# Fitting a nanobody to Armadillo repeat-containing protein 7

A helical surface that mixes aromatic rings, amides and carboxylates poses a chemical problem: a binder must cover the nonpolar patches without stranding polar groups away from water or a hydrogen-bonding partner. Here a nanobody faces such a site on Armadillo repeat-containing protein 7 from hard ticks (Ixodidae).

Target sequence: MTRYDPKERFRYLKELVTEFHTSGSNEAKEQVLANLANFAYDPINYDHLKRLNIVNLFMDQLDSANDNLREFAIGGICNLTSDQDFRTEVLKPENLGKLISCLSTSQEETVLSAITTLISLGLSGCQSDITTASVIDCMVRYSESPNTRLSNLAKLFLEDICSPEQINSVANAASAAVP

Starting nanobody: QVQLVESGGALVQPGGSLRLSCAASGFTDSIKFMRWYRQAPGKEREWVAAIGPEFGPTTYEDSVKGRFTISRDDARNTVYLQMNSLKPEDTAVYYCAASTKPGLLFRLEESDFDHWGQGTQVTVSS

Computed backbone of the complex, before any changes:
């Protein structure tokens, strides 16, 4: 018995997208967005998700006042960066700006997912797009955090994605800027 | 309330196979995620495999990838763990757990699971 039917899968994902856009309930929207983010974990769904414009749907939630929608959206985006077409969409300037802005939120899970997403982009050959002075400065500050979840990921970004010269350049500029 | 009952644990030889079952009852519509955990003697409980909503993805701990498969039968409200190529290191009590809150399958922690079964013993020994 086959467990995967592409037509049924697309129909189900389309119903989720439709429910997300039409629901008036925050609880329903949170559940649906979480489900969509979870489907983004499995590449078998990616052709369907591309047809449904899933990157735009997630990106629209990154500036939501609802912490859960923001968290689920950035988690979904993180999953999608394993795919080249989705990476291209995420790297569009407006979208990349929204992703980088998630580094400044107070919500730990959202920050963790943003750092993880940037690591994934860097490991996929997109390091030049994301190793800006502001991103590196942010990672240096997180690497010194007493929160080991944040510091471990930030150190991984600095170690695996950045060059020592880039890191030293940002650290030197930050010291020079202090009065 | 949600109740979970595991079954299928047994003594098997290395290289053998077992299928564990986790039958859910009660308010099963509230279940968002199911996970298998295991706890070997003297060790902390560790996650094994997880499954999300209908058609949703499955995730596996690295040491069981390719050997274990989690699946679901919604008509019976049952989740299965098919364990192949069993090793002595797989010896543990296996627990089924459920979460009734929305969440990201790849970000779940043990504390997110609010319903637990009593466990079933799997022993892999020659």
């Amino acid at each position: 018995m086959t467990r995967y039917d592409p037509k049924e899968r697309f129909r189900y994902l389309k119903e989720l997208v439709t429910e997300f856009h039409t629901s008036g309930s925050n609880e329903a929207k949170e559940q649906v967005l979480a489900n969509l983010a979870n489907f983004a974990y499995d590449p078998i769904n990616y052709d369907h998700l591309k047809r449904l414009n899933i990157v735009n749907l997630f990106m629209d939630q990154l500036d939501s006042a609802n912490d859960n929608l923001r968290e689920f959206a950035i988690g979904g985006i993180c999953n999608l960066t394993s795919d080249q077409d989705f990476r291209t969409e995420v790297l569009k300037p407006e979208n990349l700006g929204k992703l980088i802005s998630c580094l400044s939120t107070s919500q730990e899970e959202t920050v963790l997912s943003a750092i993880t997403t940037l690591i994934s982009l860097g490991l996929s050959g997109c390091q030049s797009d994301i190793t800006t002075a502001s991103v590196i400065d942010c990672m240096v500050r997180y690497s010194e955090s007493p929160n080991t979840r944040l510091s471990n990921l930030a150190k991984l970004f600095l170690e695996d994605i950045c060059s020592p010269e880039q890191i030293n350049s940002v650290a030197n500029a930050a010291s020079a800027a202090v009065p | 309330q949600v109740q979970l009952v595991e079954s299928g644990g047994a003594l098997v030889q290395p290289g053998g196979s077992l299928r564990l079952s986790c039958a859910a009852s009660g308010f099963t519509d509230s279940i968002k995620f199911m996970r298998w955990y295991r706890q070997a003697p003297g060790k902390e409980r560790e996650w094994v495999a997880a499954i999300g909503p209908e058609f949703g993805p499955t995730t596996y701990e690295d040491s069981v990838k390719g050997r274990f498969t989690i699946s679901r039968d919604d008509a019976r409200n049952t989740v299965y763990l098919q364990m192949n190529s069993l090793k002595p290191e797989d010896t543990a009590v296996y627990y089924c757990a459920a979460s009734t809150k929305p969440g990201l399958l790849f970000r779940l922690e043990e504390s997110d699971f609010d319903h637990w079964g009593q466990g079933t013993q799997v022993t892999v020994s020659s």

Every structure and every effect described is computed rather than measured. Numbering is sequential along each chain and follows no antibody scheme. All mutations are in the nanobody, whose binding loops are CDR1, CDR2 and CDR3.

## 1. Pro53Gly

The nanobody bearing Pro53Gly is predicted to bind better than the starting design. In CDR2, Pro53 only grazes target Asn35, and glycine makes no lasting contact. Elsewhere, binder Pro102 gains packing against target Glu30, so a freer backbone may help the loops settle. The mutation is carried forward.

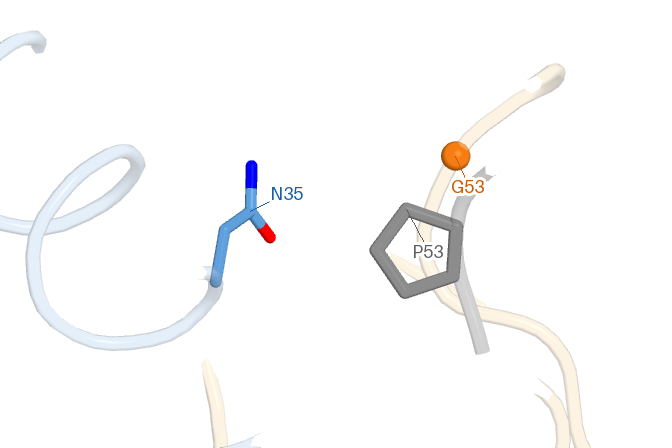
Pro53Gly is shown near target Asn35, with the old side chain gray, the new residue orange and the target blue. Here and below, any dashes link polar atoms that lie close in one sampled model; only those that persist from model to model count as bonds in the text.

## 2. Leu105Asn

Evaluated next, Leu105Asn is predicted to hurt binding severely. Leu105, in CDR3, rests against target Asn38 and hydrogen-bonds to it through the backbone. The variant has no reliable bound structure, which suggests that a polar amide cannot replace the nonpolar packing. Leucine stays.

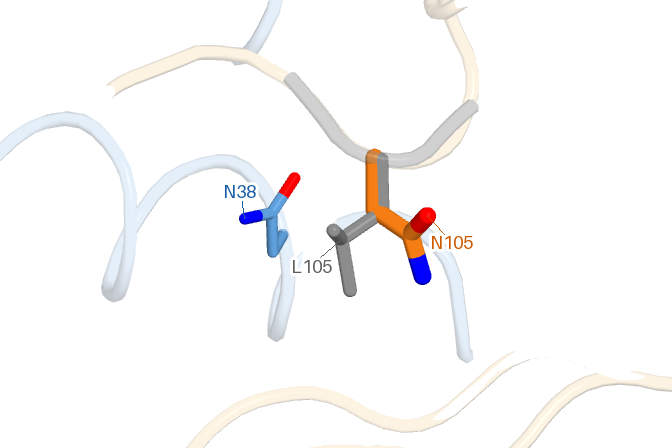
Leu105Asn is shown beside target Asn38.

## 3. Pro102Tyr/Leu105Phe

Swapped into the best design so far, Pro102Tyr/Leu105Phe boosts predicted binding. In CDR3, Tyr102 keeps proline's contacts with target Glu30, Gln31 and Phe72 and adds a hydrogen bond to Glu30. Phe105 preserves both interactions with target Asn38 and also reaches Tyr41. The added aromatic surface plausibly outweighs the lost packing of binder Lys32 against target Gln31, although neither mutation can be credited alone. Both are kept.

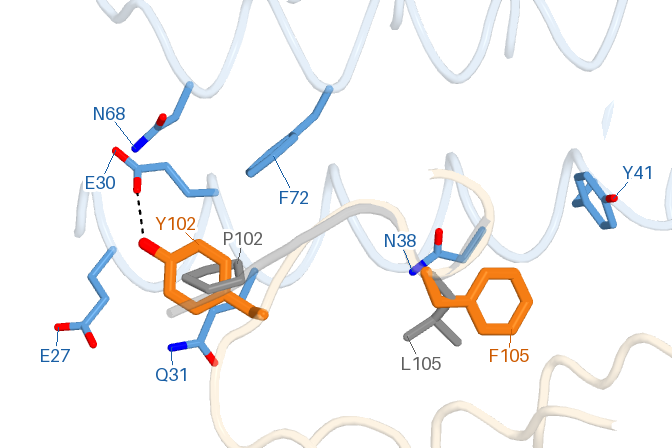
Pro102Tyr/Leu105Phe is shown with target Glu30, Gln31, Asn38, Tyr41 and Phe72.

## 4. Phe55Ile/Leu104Ile

Judged against the best design so far, Phe55Ile/Leu104Ile confers greatly diminished predicted binding. Ile55 in CDR2 still meets target Tyr12 and adds a backbone hydrogen bond to Arg9, while Ile104 in CDR3 still meets target Phe72. However, binder Tyr102 loses its hydrogen bond, binder Phe106 trades target Asn38 for Gly75 and Cys78, and binder Arg107 nears the like-charged target Arg149. Branching close to the backbone may disturb either loop. The pair is discarded.

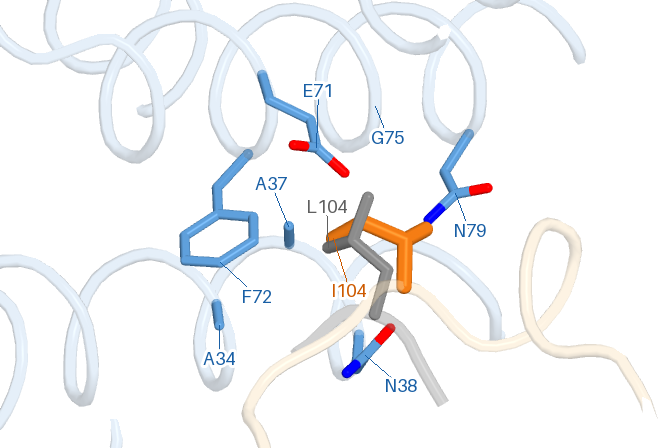
Leu104Ile is shown among target Ala34, Ala37, Asn38 and Phe72.

## 5. Pro57Phe/Phe106Thr

When Pro57Phe/Phe106Thr is applied, binding is expected to weaken sharply. Phe57 in CDR2 adds target Tyr41 and Asp42 to proline's partners, Asn38 and Phe39. Thr106 in CDR3 keeps target Tyr41 but gives up Asn38 and Asn79. The nanobody shifts, gaining further CDR2 contacts while its Tyr102 and Phe105 lose some of theirs. One loop apparently gains at the other's expense, and neither mutation is kept.

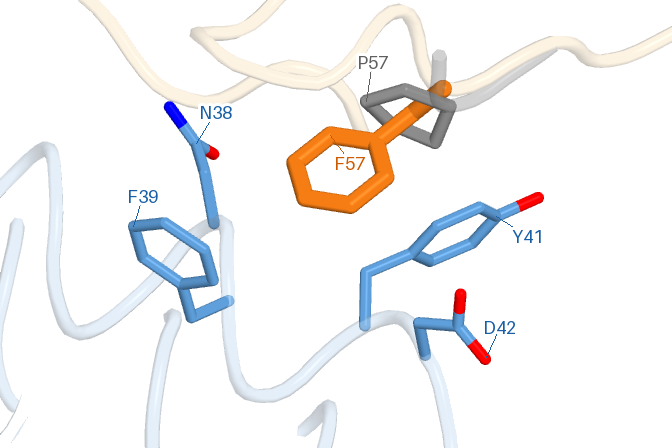
Pro57Phe is shown with target Asn38, Phe39, Tyr41 and Asp42, the old binder superimposed on the new pose.

## 6. Phe33Tyr/Leu104Ile

The nanobody bearing Phe33Tyr/Leu104Ile is predicted to bind far worse than the best design so far. Beforehand, Phe33 in CDR1 brushes target Asn38 and Leu104 lies against target Phe72. The variant cannot be placed with confidence, so contacts cannot show whether the added hydroxyl or the altered branching is responsible. Both are dropped.

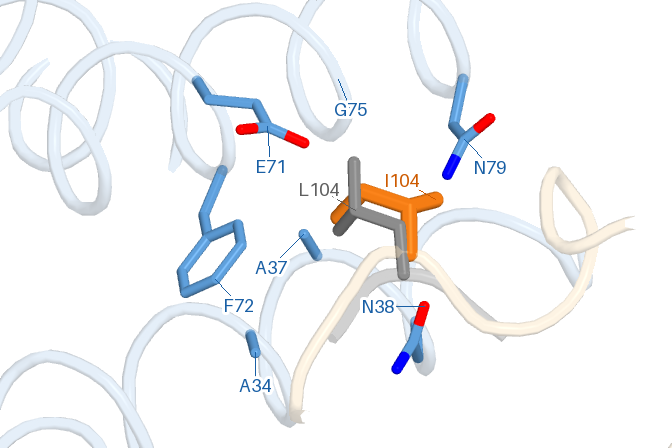
Leu104Ile is shown near target Ala34, Ala37, Phe72 and Gly75.

## 7. Glu54Ser

On evaluation, Glu54Ser neither clearly helps nor hurts predicted binding. Glu54 in CDR2 has no steady partner, and serine only skims target Thr2. The negative charge therefore seems to matter little, and the design retains glutamate.

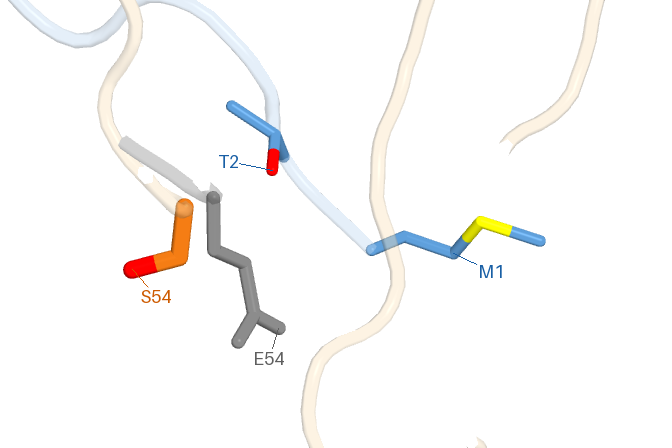
Glu54Ser is shown beside target Met1 and Thr2.

## 8. Pro57Leu/Leu104Phe

Introduced into the best design so far, Pro57Leu/Leu104Phe greatly impairs modelled binding. Pro57 had covered target Asn38 and Phe39, and Leu104 target Phe72, but no dependable complex now emerges. Losing proline's rigidity, enlarging residue 104, or both may spoil the fit. The pair is set aside.

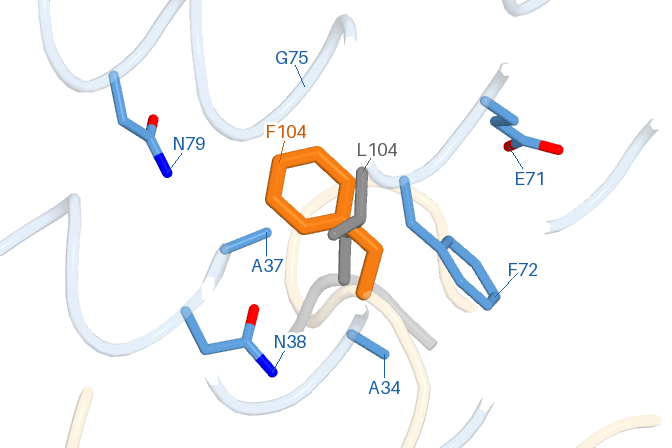
Leu104Phe is shown among target Ala34, Ala37, Asn38 and Phe72.

## 9. Phe33Ser/Gly103Glu

Compared with the best design so far, Phe33Ser/Gly103Glu gives much weaker predicted binding. Ser33 loses the faint contact with target Asn38, while Glu103 in CDR3 keeps glycine's backbone hydrogen bond to that residue. The nanobody moves: its Leu104 and Phe105 find new partners in target Ala34, Ala37 and Gly75, but its Thr59 and Phe105 both leave target Tyr41. Accommodating glutamate, or removing a ring that may support the loops, could cause the movement. Neither mutation is retained.

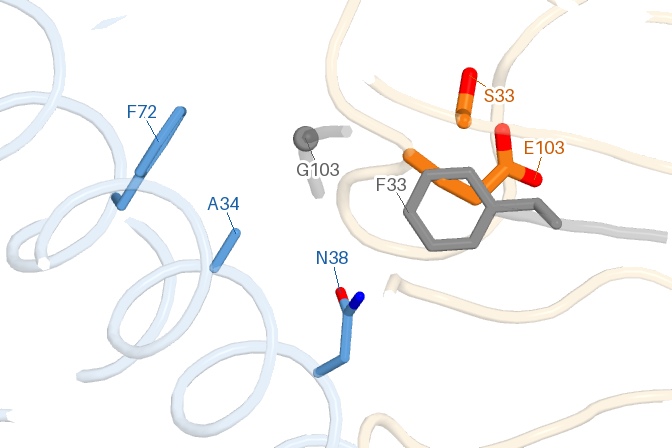
Phe33Ser/Gly103Glu is shown with target Ala34, Asn38 and Phe72.

## 10. Leu104Asp

When Leu104Asp is applied, the hold on the target is expected to weaken greatly. Leucine sits against target Phe72, whereas the aspartate variant has no convincing bound arrangement. The likely reason is the cost of stripping water from a carboxylate beside a nonpolar ring. Leucine remains.

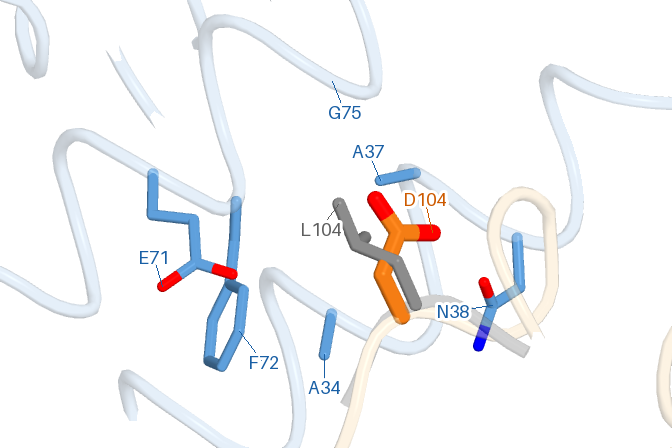
Leu104Asp is overlaid on the earlier design's pose, near target Ala34, Ala37, Glu71 and Phe72.

## 11. Tyr102Phe/Phe106Ser

The nanobody bearing Tyr102Phe/Phe106Ser is predicted to bind better than the best design so far. Phe102 loses the hydrogen bond to target Glu30 but still covers Glu30, Gln31 and Phe72, so the hydroxyl appears dispensable. Ser106 gives up the ring's contacts with target Asn38, Tyr41 and Asn79. Meanwhile, binder Arg107 gains a salt bridge to target Glu71 and packing against target Glu109. A smaller neighbor may let the arginine settle into this acidic patch, although the two mutations are not tested separately. Both are carried forward.

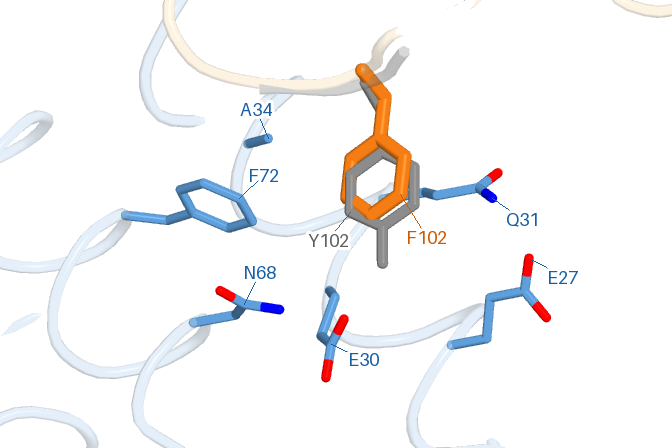
Tyr102Phe is shown with target Glu30, Gln31 and Phe72.

## 12. Phe105Trp/Arg107Asn

Evaluation of Phe105Trp/Arg107Asn predicts a large loss of binding. Trp105 reproduces phenylalanine's contacts with target Asn38 and Tyr41. Arg107, in CDR3, had formed salt bridges with target Glu71 and Glu109, plus hydrogen bonds to target Ser113 and the Glu109 backbone. The short, neutral Asn107 manages only a hydrogen bond to Glu71. This loss is the likelier cause, though tryptophan's bulk may contribute. The pair is rejected.

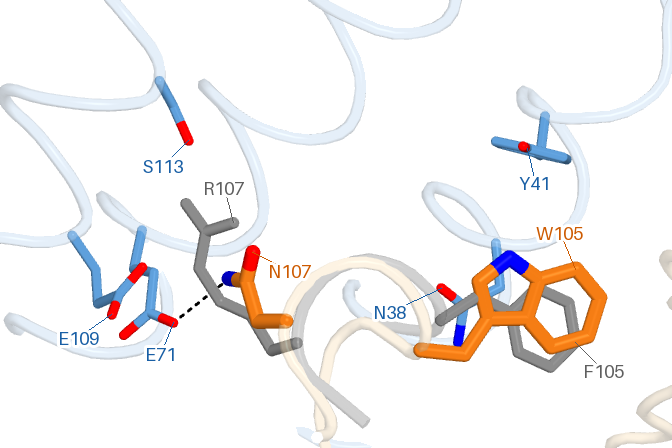
Phe105Trp/Arg107Asn is shown with target Asn38, Tyr41, Glu71, Glu109 and Ser113.

## 13. Phe102Trp

Placed in the best design so far, Phe102Trp impairs computed binding. Tryptophan keeps contact with target Gln31 but loses Glu30 and Phe72. The larger indole apparently cannot lie where a single ring does, so phenylalanine stays.

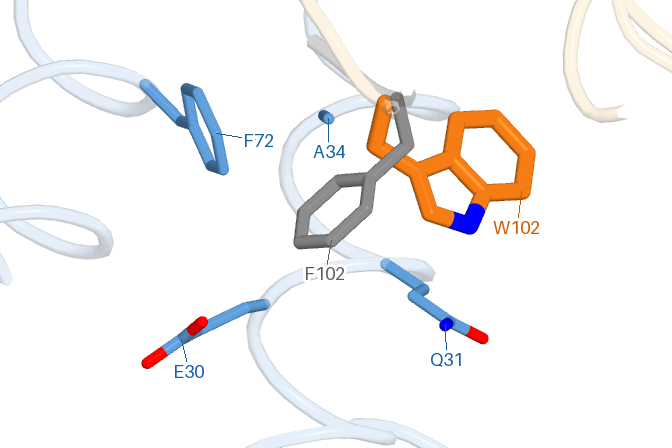
Phe102Trp is shown with target Glu30, Gln31, Ala34 and Phe72.

## 14. Phe55Val/Pro57Ser

Judged against the best design so far, Phe55Val/Pro57Ser confers far poorer predicted binding. Residue 55 moves from target Tyr12 to Phe39, and residue 57 from target Asn38 and Phe39 to Tyr41. Binder Arg107 loses its salt bridge to target Glu71 and approaches target Arg149, which now pairs with the binder's own Glu109. Changes in CDR2 thus seem to unsettle CDR3 as well. Neither is adopted.

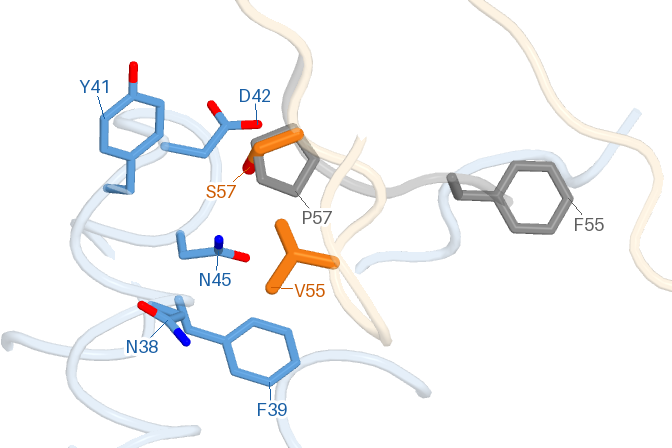
Phe55Val/Pro57Ser is shown near target Asn38, Phe39 and Tyr41, the old binder superimposed on the new pose.

## 15. Lys32Arg/Leu104Phe

With Lys32Arg/Leu104Phe applied, binding is expected to fall steeply. Lys32 in CDR1 had lightly touched target Gln31, and Leu104 had rested on target Phe72. The variant yields no trustworthy complex. Because variant 8 shares Leu104Phe, crowding at 104 is a reasonable but unproven explanation. Both mutations are dropped.

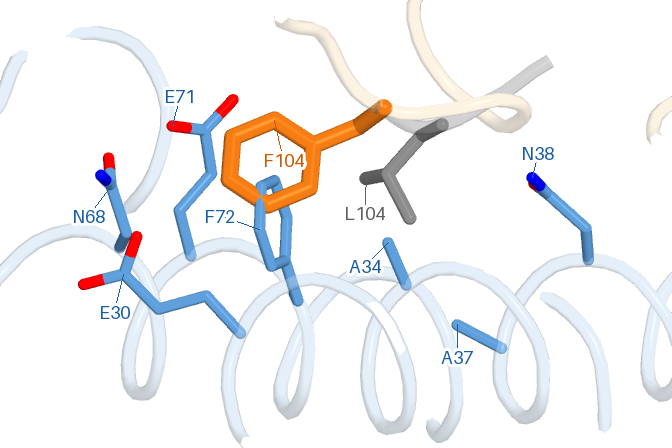
Leu104Phe is overlaid on the earlier design's pose, among target Ala34, Ala37, Glu71 and Phe72.

## 16. Gly56Arg/Thr59Glu

The nanobody bearing Gly56Arg/Thr59Glu is predicted to bind far worse than the best design so far. In CDR2, Gly56 just reaches target Phe39 and Thr59 leans on target Tyr41. Long, charged side chains may suit these aromatic neighbors poorly, but the variant's placement is too uncertain to tell. The pair is discarded.

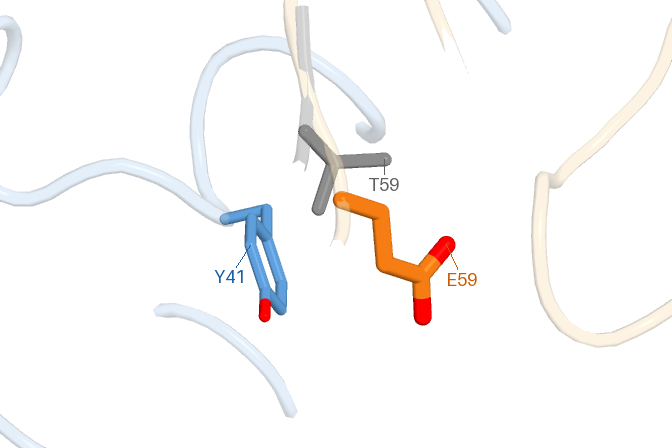
Thr59Glu is shown beside target Tyr41.

## What the target wants from a binder

The best design overall is variant 11, which differs from the start by Pro53Gly/Pro102Phe/Leu105Phe/Phe106Ser. It is predicted to bind far better than the starting nanobody, with moderate confidence in the modelled interface.

Final nanobody: QVQLVESGGALVQPGGSLRLSCAASGFTDSIKFMRWYRQAPGKEREWVAAIGGEFGPTTYEDSVKGRFTISRDDARNTVYLQMNSLKPEDTAVYYCAASTKFGLFSRLEESDFDHWGQGTQVTVSS

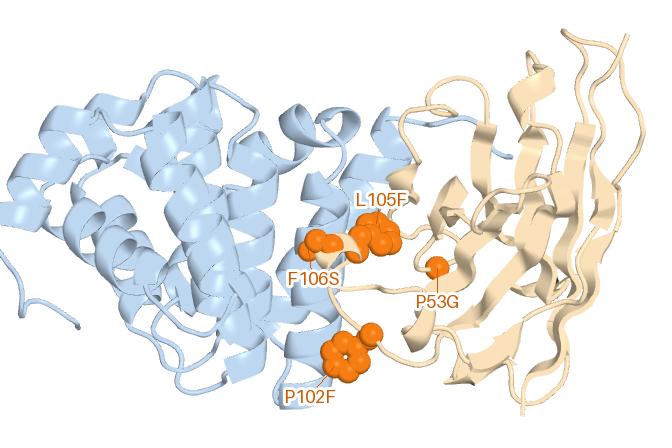
The final complex shows the target in pale blue and the nanobody in pale orange, with side chains that differ from the start as orange spheres.

The predictions favor a CDR3 that combines nonpolar packing with a positive charge. A single aromatic ring at 102 covers target Glu30, Gln31 and Phe72, leucine at 104 also meets Phe72, and phenylalanine at 105 spans target Asn38 and Tyr41. Binder Gly103 and Phe105 hydrogen-bond to Asn38 through their backbones. Arginine at 107 engages target Glu71, Glu109 and Ser113, perhaps helped by a small serine at 106.

In CDR2, they favor glycine at 53, phenylalanine at 55 against target Tyr12, proline at 57 against target Asn38 and Phe39, and threonine at 59 against target Tyr41.

The clearest things to avoid are a carboxylate at 104, a small polar amide at 105 and an oversized ring at 102. Paired mutations also argue, less directly, against reshaping Leu104, removing Arg107, or disturbing binder positions 33, 55 to 57, 59 and 103.